# Editing a minibinder against the flagellar protein FliL

The target was the flagellar protein FliL from Candidatus Paracaedibacteraceae.

Target sequence: MFFSFILQNVVAESEKKSETSTLSVETYWEVPALIIPVVKGDQVYAYVRILVQVMTKDTTSIYAYKVYYPLIQDRFFRDIYGALCDQWLPGKEPNQNTIEKRLQRVLDNLVGPDKLAVYIVNFYFYKPEKKN

Starting binder: MSLSKAFAELLKMLDKEGLKELKEKLENKDSDEFIEVLKELGLDVEKDPEEADIALEAIKQFGRYMQ

A model of the two together, with the target as the first chain:
Amino acid sequence: MFFSFILQNVVAESEKKSETSTLSVETYWEVPALIIPVVKGDQVYAYVRILVQVMTKDTTSIYAYKVYYPLIQDRFFRDIYGALCDQWLPGKEPNQNTIEKRLQRVLDNLVGPDKLAVYIVNFYFYKPEKKN
Amino acid sequence: MSLSKAFAELLKMLDKEGLKELKEKLENKDSDEFIEVLKELGLDVEKDPEEADIALEAIKQFGRYMQ
Repeated sequence: MFFSFILQNVVAESEKKSETSTLSVETYWEVPALIIPVVKGDQVYAYVRILVQVMTKDTTSIYAYKVYYPLIQDRFFRDIYGALCDQWLPGKEPNQNTIEKRLQRVLDNLVGPDKLAVYIVNFYFYKPEKKN
Repeated sequence: MSLSKAFAELLKMLDKEGLKELKEKLENKDSDEFIEVLKELGLDVEKDPEEADIALEAIKQFGRYMQ
């Protein structure tokens, strides 16, 4: 009887120690990875994989923006695809910070500048072997 | 045909008719037929399986977002 009560308190204390991770679970949305081809003329020069997190800039739950999730994904893909196709050159490749700033502008245009923030978690270029 | 040329040809097909044909070719996910479709797109799964996986996902997302 009293052993069951003690075990429950130990579990509760363990959950309190992970309180920081629990509070952070509802503060960001991990966007499914975007995989975007870099196309010039009739060729794909590279594939870009971008994993981002979107979070509120205030105490509002990220789930309050759930209706925007499909639109955000669509606009992120379209904007980065256009930018990579227009601006990609060997030796002048856009860096992660440039891409992140573009993604932030997309969010600001959709919902306003003080609502959502974006951070790139993983940014990877895959350059296929060229064969003619 | 190179992978880049195969992908570019696929992008030209991603209108309403091309997407329907692509979905029909990929509907049977058996390994042999799936590999042949990838080869028609210029993807050599045996030579570079990482590239094949990345390119396939890029094709799927392109069709989803650029429609």

All structures and binding outcomes here were predicted by computer, not measured in the lab.

## F62Y

Against the starting design, the first incumbent, F62Y was predicted to leave binding about the same. In the binder's fourth helix, F62 lay against the target's F77 and Y81. Tyrosine, the same ring with a hydroxyl added, kept only Y81, while the binder's E51 picked up contact with the target's Y47. The edit was not kept.

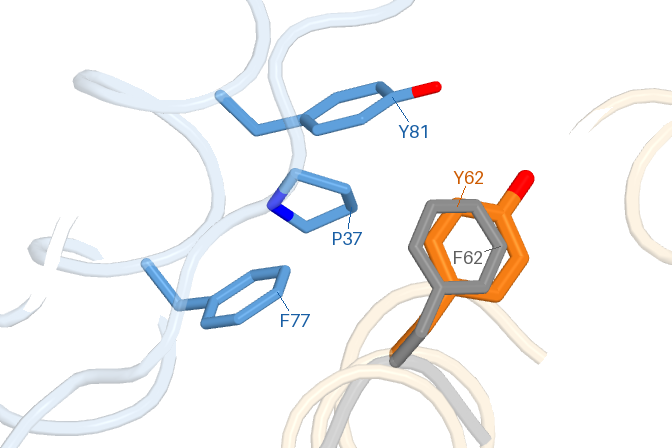
F62Y near the target's P37, F77 and Y81, with the old side chain gray, the new one orange and target residues blue. Each close-up shows one of several predicted models, with close polar atoms joined by dashes; some don't hold up in repeat predictions, and the text doesn't count them.

## A58P

The binder bearing A58P was predicted to engage the target far less tightly than the incumbent. A58, in the fourth helix, had nestled against the target's I35 and Y47. The variant could not be placed reliably, but proline lacks the backbone NH that a helix needs and probably distorted this one.

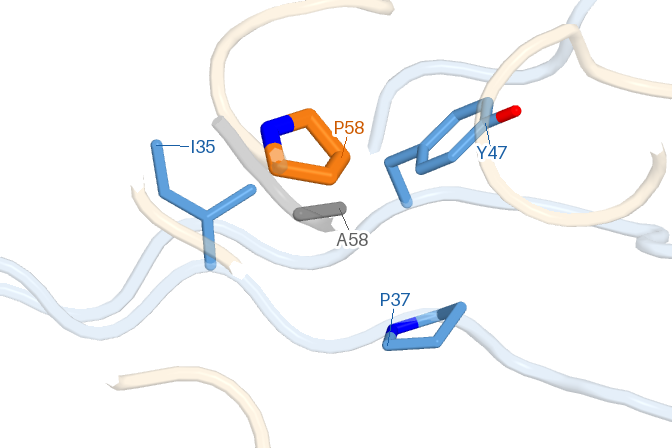
A58P laid onto the earlier design's pose, with the target's I35, P37 and Y47.

## L11I

For L11I, the model expected binding to hold. This first-helix position only grazed the target's V39 with either side chain, so reshaping it made little difference. Leucine stayed.

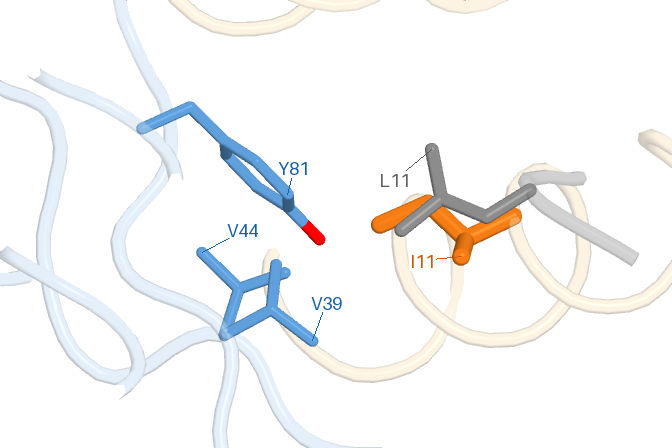
L11I with the target's V39, V44 and Y81.

## G63A

Against the incumbent, G63A was predicted to make a far better binder, and it was carried forward. Neither residue at this fourth-helix position made lasting contact with the target. Alanine favors a helix much more than glycine does, so it may have steadied the binding surface. Elsewhere, the binder's E51 gained packing and a hydrogen bond with the target's Y47, and its I54 reached the target's I35, while its D48 lost a hydrogen bond to the target's Y126.

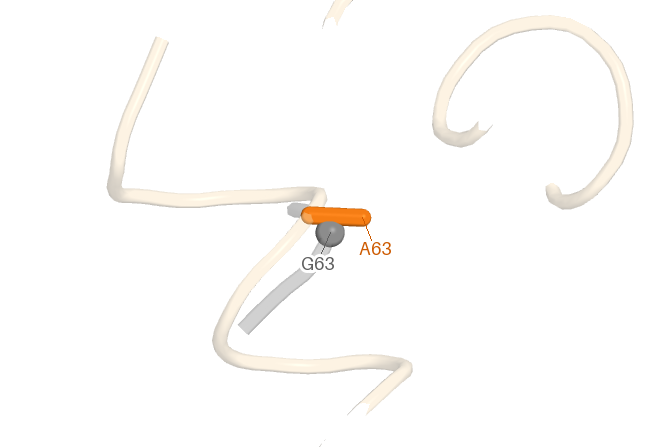
G63A, with no target residue close enough to draw.

## E51R

With E51R, the binder was predicted to grip far less tightly than the incumbent. E51, in the fourth helix, had hydrogen-bonded to the target's Y47 and rested against Y47, Y126 and P128. The longer, positive arginine left both tyrosines for the target's K127, P128 and E129, bonding to the K127 backbone.

The binder's D48 also came close to the like-charged target residue E129, and its S4 lost a backbone hydrogen bond with the target's V44. The cost may have been spread across these changes.

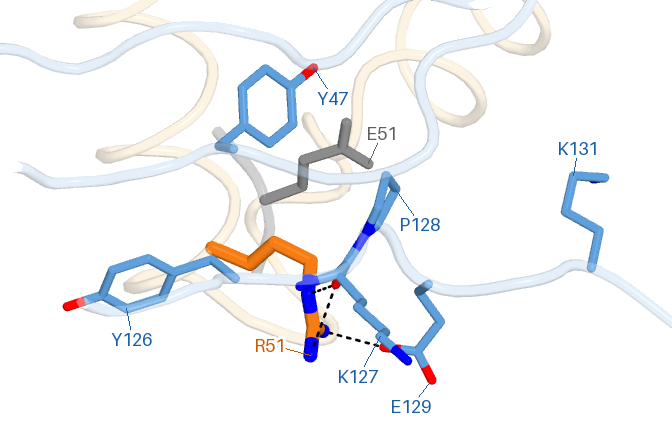
E51R with the target's Y47, Y126, K127, P128, E129 and K131.

## M66L

For M66L, the model expected binding to fall sharply. M66, just past the binder's fourth helix, lay against the target's F77, R78 and Y81. Leucine touched the same residues, so the contacts did not explain the drop. Perhaps unbranched, flexible methionine fitted the surface better.

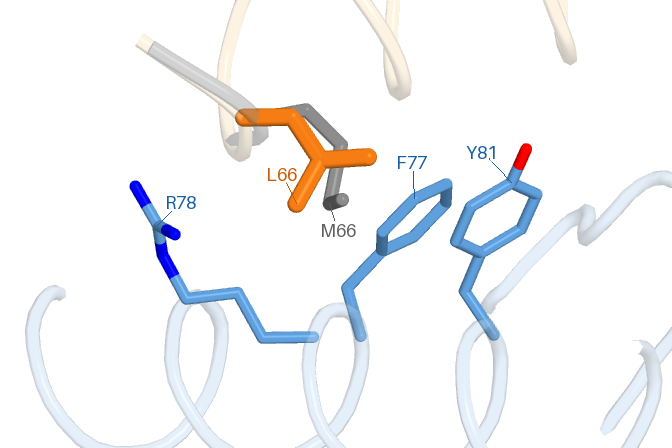
M66L with the target's F77, R78 and Y81.

## S2L

S2L was predicted to leave a poorer binder than the incumbent. Near the binder's N-terminus, S2 had only brushed the target's K131, whereas leucine settled against Q43. The binder gained contacts with the target's V44, Y124 and Y126, but its S4 lost the backbone bond to V44 and its E51 let go of the target's Y47. The new contacts apparently did not repay those losses.

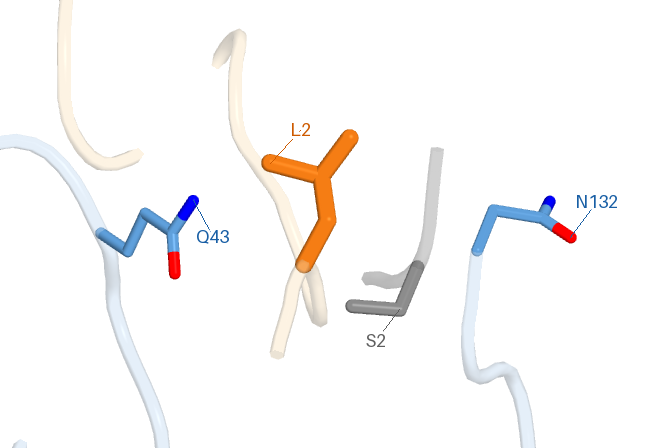
S2L, with the old binder laid onto the new pose, beside the target's Q43 and N132.

## E9M

The binder bearing E9M was predicted to engage the target far more tightly, and became the incumbent. Neither side chain at this first-helix position made steady contact with the target, so the interface offered no explanation. Trading a negative charge for a hydrophobic, helix-friendly residue may have helped the binder's own fold.

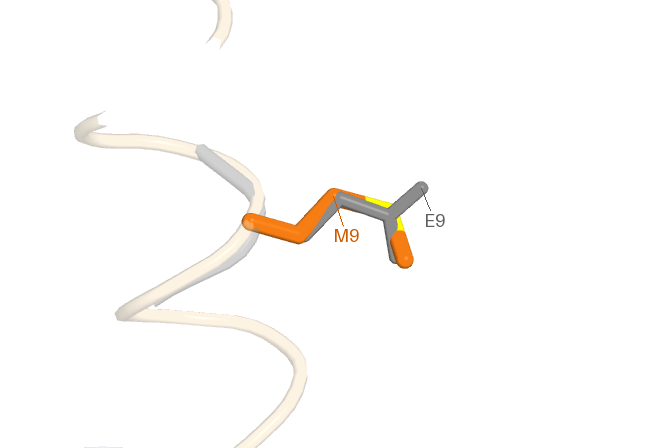
E9M, with no target residue near enough to show.

## M66F

For M66F, the model expected a steep fall in binding. Phenylalanine kept methionine's contacts with the target's F77, R78 and Y81, though the backbone of the binder's Q67 lost a hydrogen bond to R78. As with leucine, being hydrophobic was not enough, which suggested that methionine's shape or flexibility mattered.

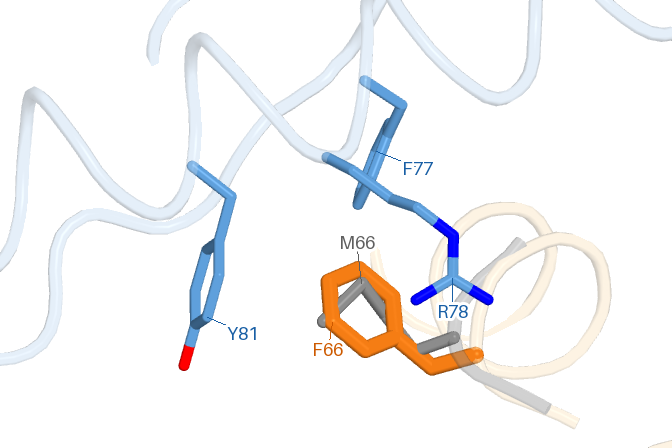
M66F with the target's F77, R78 and Y81.

## A58W

Against the incumbent, A58W was predicted to give a far poorer binder. Where alanine had touched the target's I35 and Y47, tryptophan met I35 and P37, and the pose shifted. The binder's I54 lost the target's I35, and its Q61 lost both contact with the target's L34 and a hydrogen bond to the I35 backbone. New interactions with the target's Y126 and R49 did not compensate. There was probably too little room for the large ring.

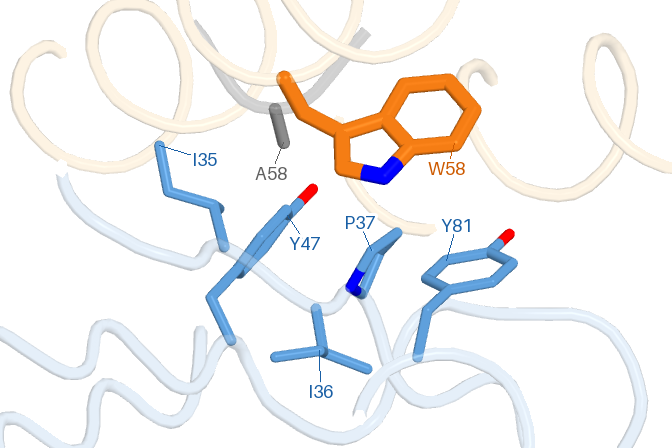
A58W with the target's I35, I36, P37, Y47 and Y81.

## F62Y on the G63A/E9M background

The binder now bearing F62Y was predicted to engage the target more tightly than the incumbent, and replaced it. This time tyrosine kept both of phenylalanine's target partners, F77 and Y81. The intervening edits may have positioned the ring better, although no new hydrogen bond explained the gain. The binder's Q67 lost its backbone bond to the target's R78 here too, so that loss alone was unlikely to account for the M66F result.

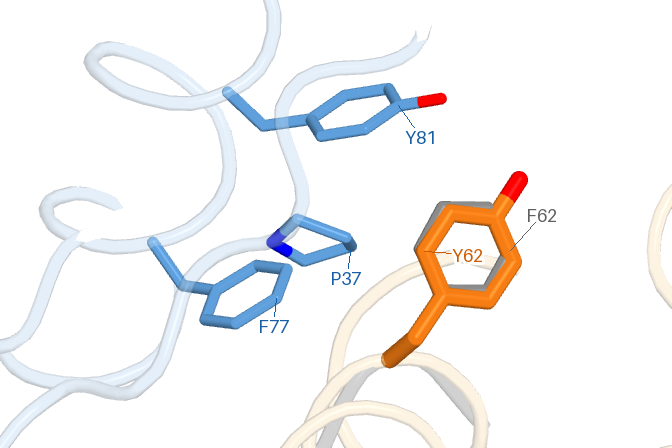
F62Y with the target's P37, F77 and Y81.

## F7D

For F7D, the model expected binding to drop sharply. In the binder's first helix, F7 had covered a hydrophobic patch formed by the target's P37, V44 and Y47. Small, charged aspartate, poorly suited to such a surface, merely skimmed Y47. The pose shifted, separating the binder's S4 from the target's V44 and its A8 from the target's Q43.

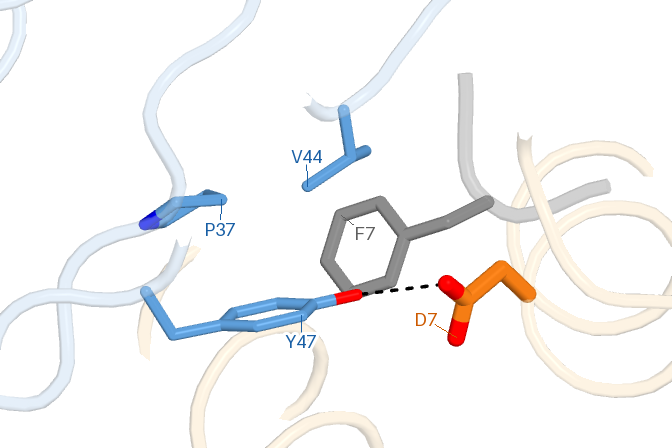
F7D with the target's P37, V44 and Y47.

## D48S

D48S was predicted to leave binding essentially unchanged, and was not adopted. In the incumbent, this binder loop residue had no steady target contact, and serine only grazed the target's Y126. The charge here seemed dispensable.

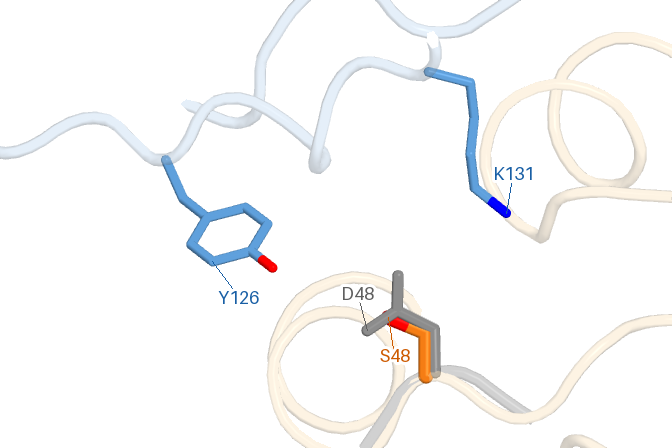
D48S with the target's Y126 and K131.

## E50Q

The binder bearing E50Q was predicted to hold the target far less tightly than the incumbent. E50, in the loop before the fourth helix, had leaned on the target's Y126. Glutamine, similar in size but neutral, made only glancing contact with Y126 and E129. The looser fit against the tyrosine may have been responsible.

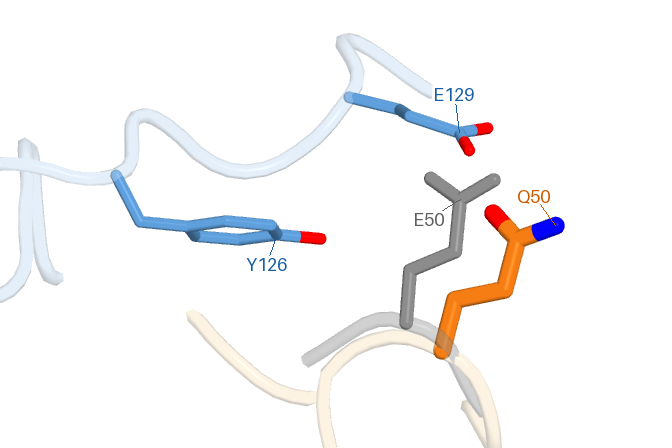
E50Q with the target's Y126 and E129.

## E51M

For E51M, the model expected a large loss of binding. Methionine touched the target's Y47, Y126, K127 and P128 but could not make glutamate's hydrogen bond to Y47. The pose shifted, and the binder's S4 and F7 both came off the target's V44. That disruption of the first helix's contacts probably outweighed new ones made by the binder's L41 and K47.

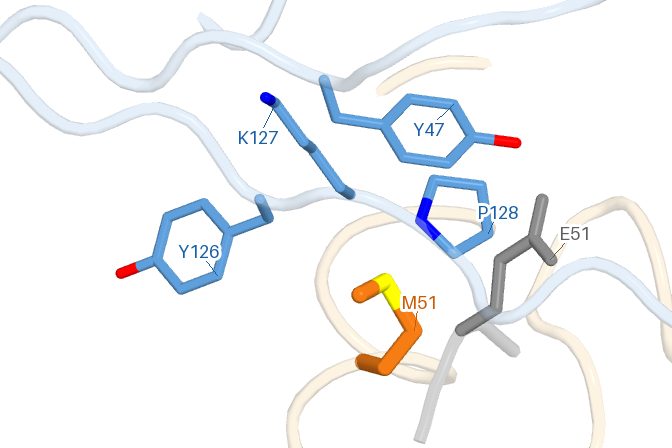
E51M with the target's Y47, Y126, K127 and P128.

## Y62V

Against the incumbent, Y62V was predicted to make a far weaker binder. Tyrosine had spanned the target's F77 and Y81, whereas the shorter valine touched P37 and F77 and missed Y81. Both aromatic residues tried here had reached Y81, suggesting that a ring suited the site. Valine's lower preference for helices may have added to the cost.

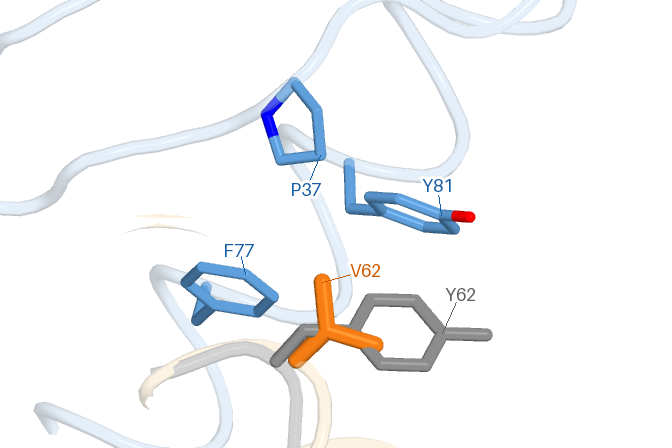
Y62V with the target's P37, F77 and Y81.

## E50S

The binder bearing E50S was predicted to engage about as tightly as the incumbent, which stayed. Serine kept glutamate's contact with the target's Y126 and added a hydrogen bond to it. Since serine is also neutral, the glutamine result more likely reflected poor contact with Y126 than lost charge.

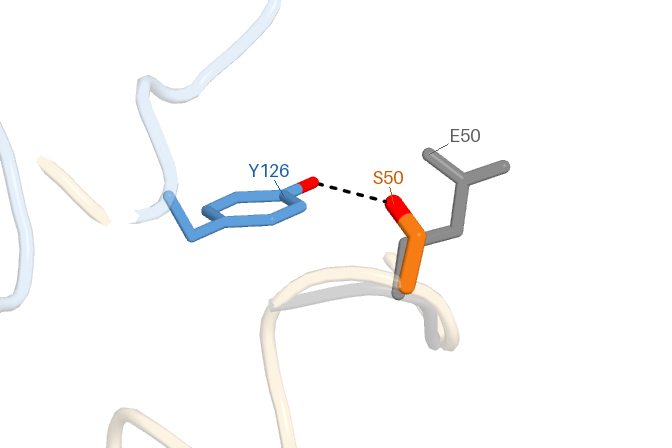
E50S with the target's Y126.

## E51F

For E51F, the model expected binding to stay level, and glutamate was retained. Phenylalanine gave up the hydrogen bond to the target's Y47 but lay against Y47, Y126, K127 and P128, so that bond was evidently not essential. Methionine had touched the same residues, but the ring did so without shifting the pose, perhaps because it fitted the tyrosines better.

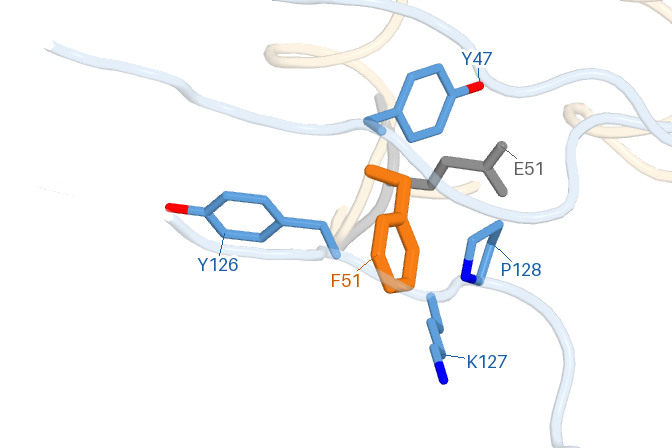
E51F with the target's Y47, Y126, K127 and P128.

## A63G

Against the incumbent, A63G was predicted to leave a far poorer binder. Again neither residue steadily touched the target, and a new hydrogen bond from the binder's K12 to the backbone of the target's G41 did not rescue the variant. The reversal supported the idea that alanine helped by stabilizing the fourth helix.

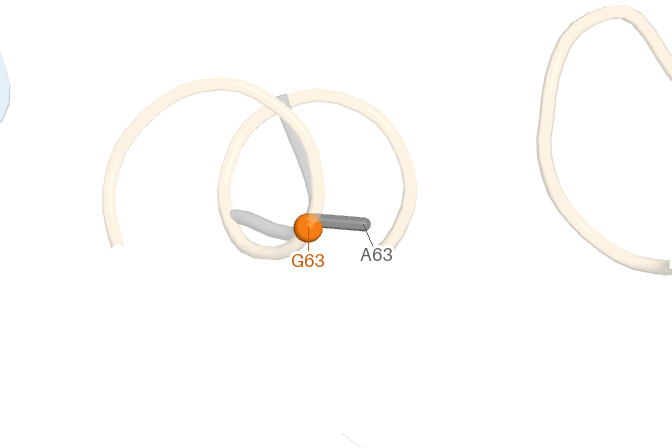
A63G, with no target residue close enough to draw.

## The final design

The best design carried E9M/F62Y/G63A. It was predicted to bind far better than the starting binder, with a confidently modelled interface.

Final binder: MSLSKAFAMLLKMLDKEGLKELKEKLENKDSDEFIEVLKELGLDVEKDPEEADIALEAIKQYARYMQ

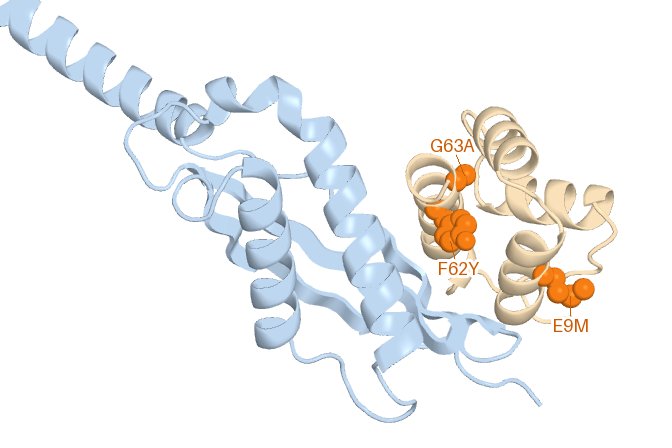
The final complex, with the target pale blue, the binder pale orange and the side chains that differ from the start as orange spheres.

## What FliL wants from a binder

The predictions favor a largely hydrophobic interface carried by the binder's first and fourth helices. In the first, F7 covers the target's P37, V44 and Y47, and S4 makes a backbone hydrogen bond with V44. Every variant that lost this bond was predicted to bind worse, though each had other changes too.

In the fourth helix, they favor small alanine at 58 against the target's I35 and Y47, and an aromatic residue at 62, preferably tyrosine in the final background, against F77 and Y81. Methionine at 66 suits the target's F77, R78 and Y81. Near the target's Y126, glutamate or serine serves at binder position 50, and glutamate or phenylalanine at 51. The binder's I54, A55, E57, Q61 and Y65 also line the interface but were never varied. Away from the target, alanine at 63 and methionine at 9 gave the largest predicted gains.

The predictions disfavor leucine at binder position 2, aspartate at 7, glutamine at 50, arginine or methionine at 51, proline or tryptophan at 58, valine at 62, glycine at 63, and leucine or phenylalanine at 66.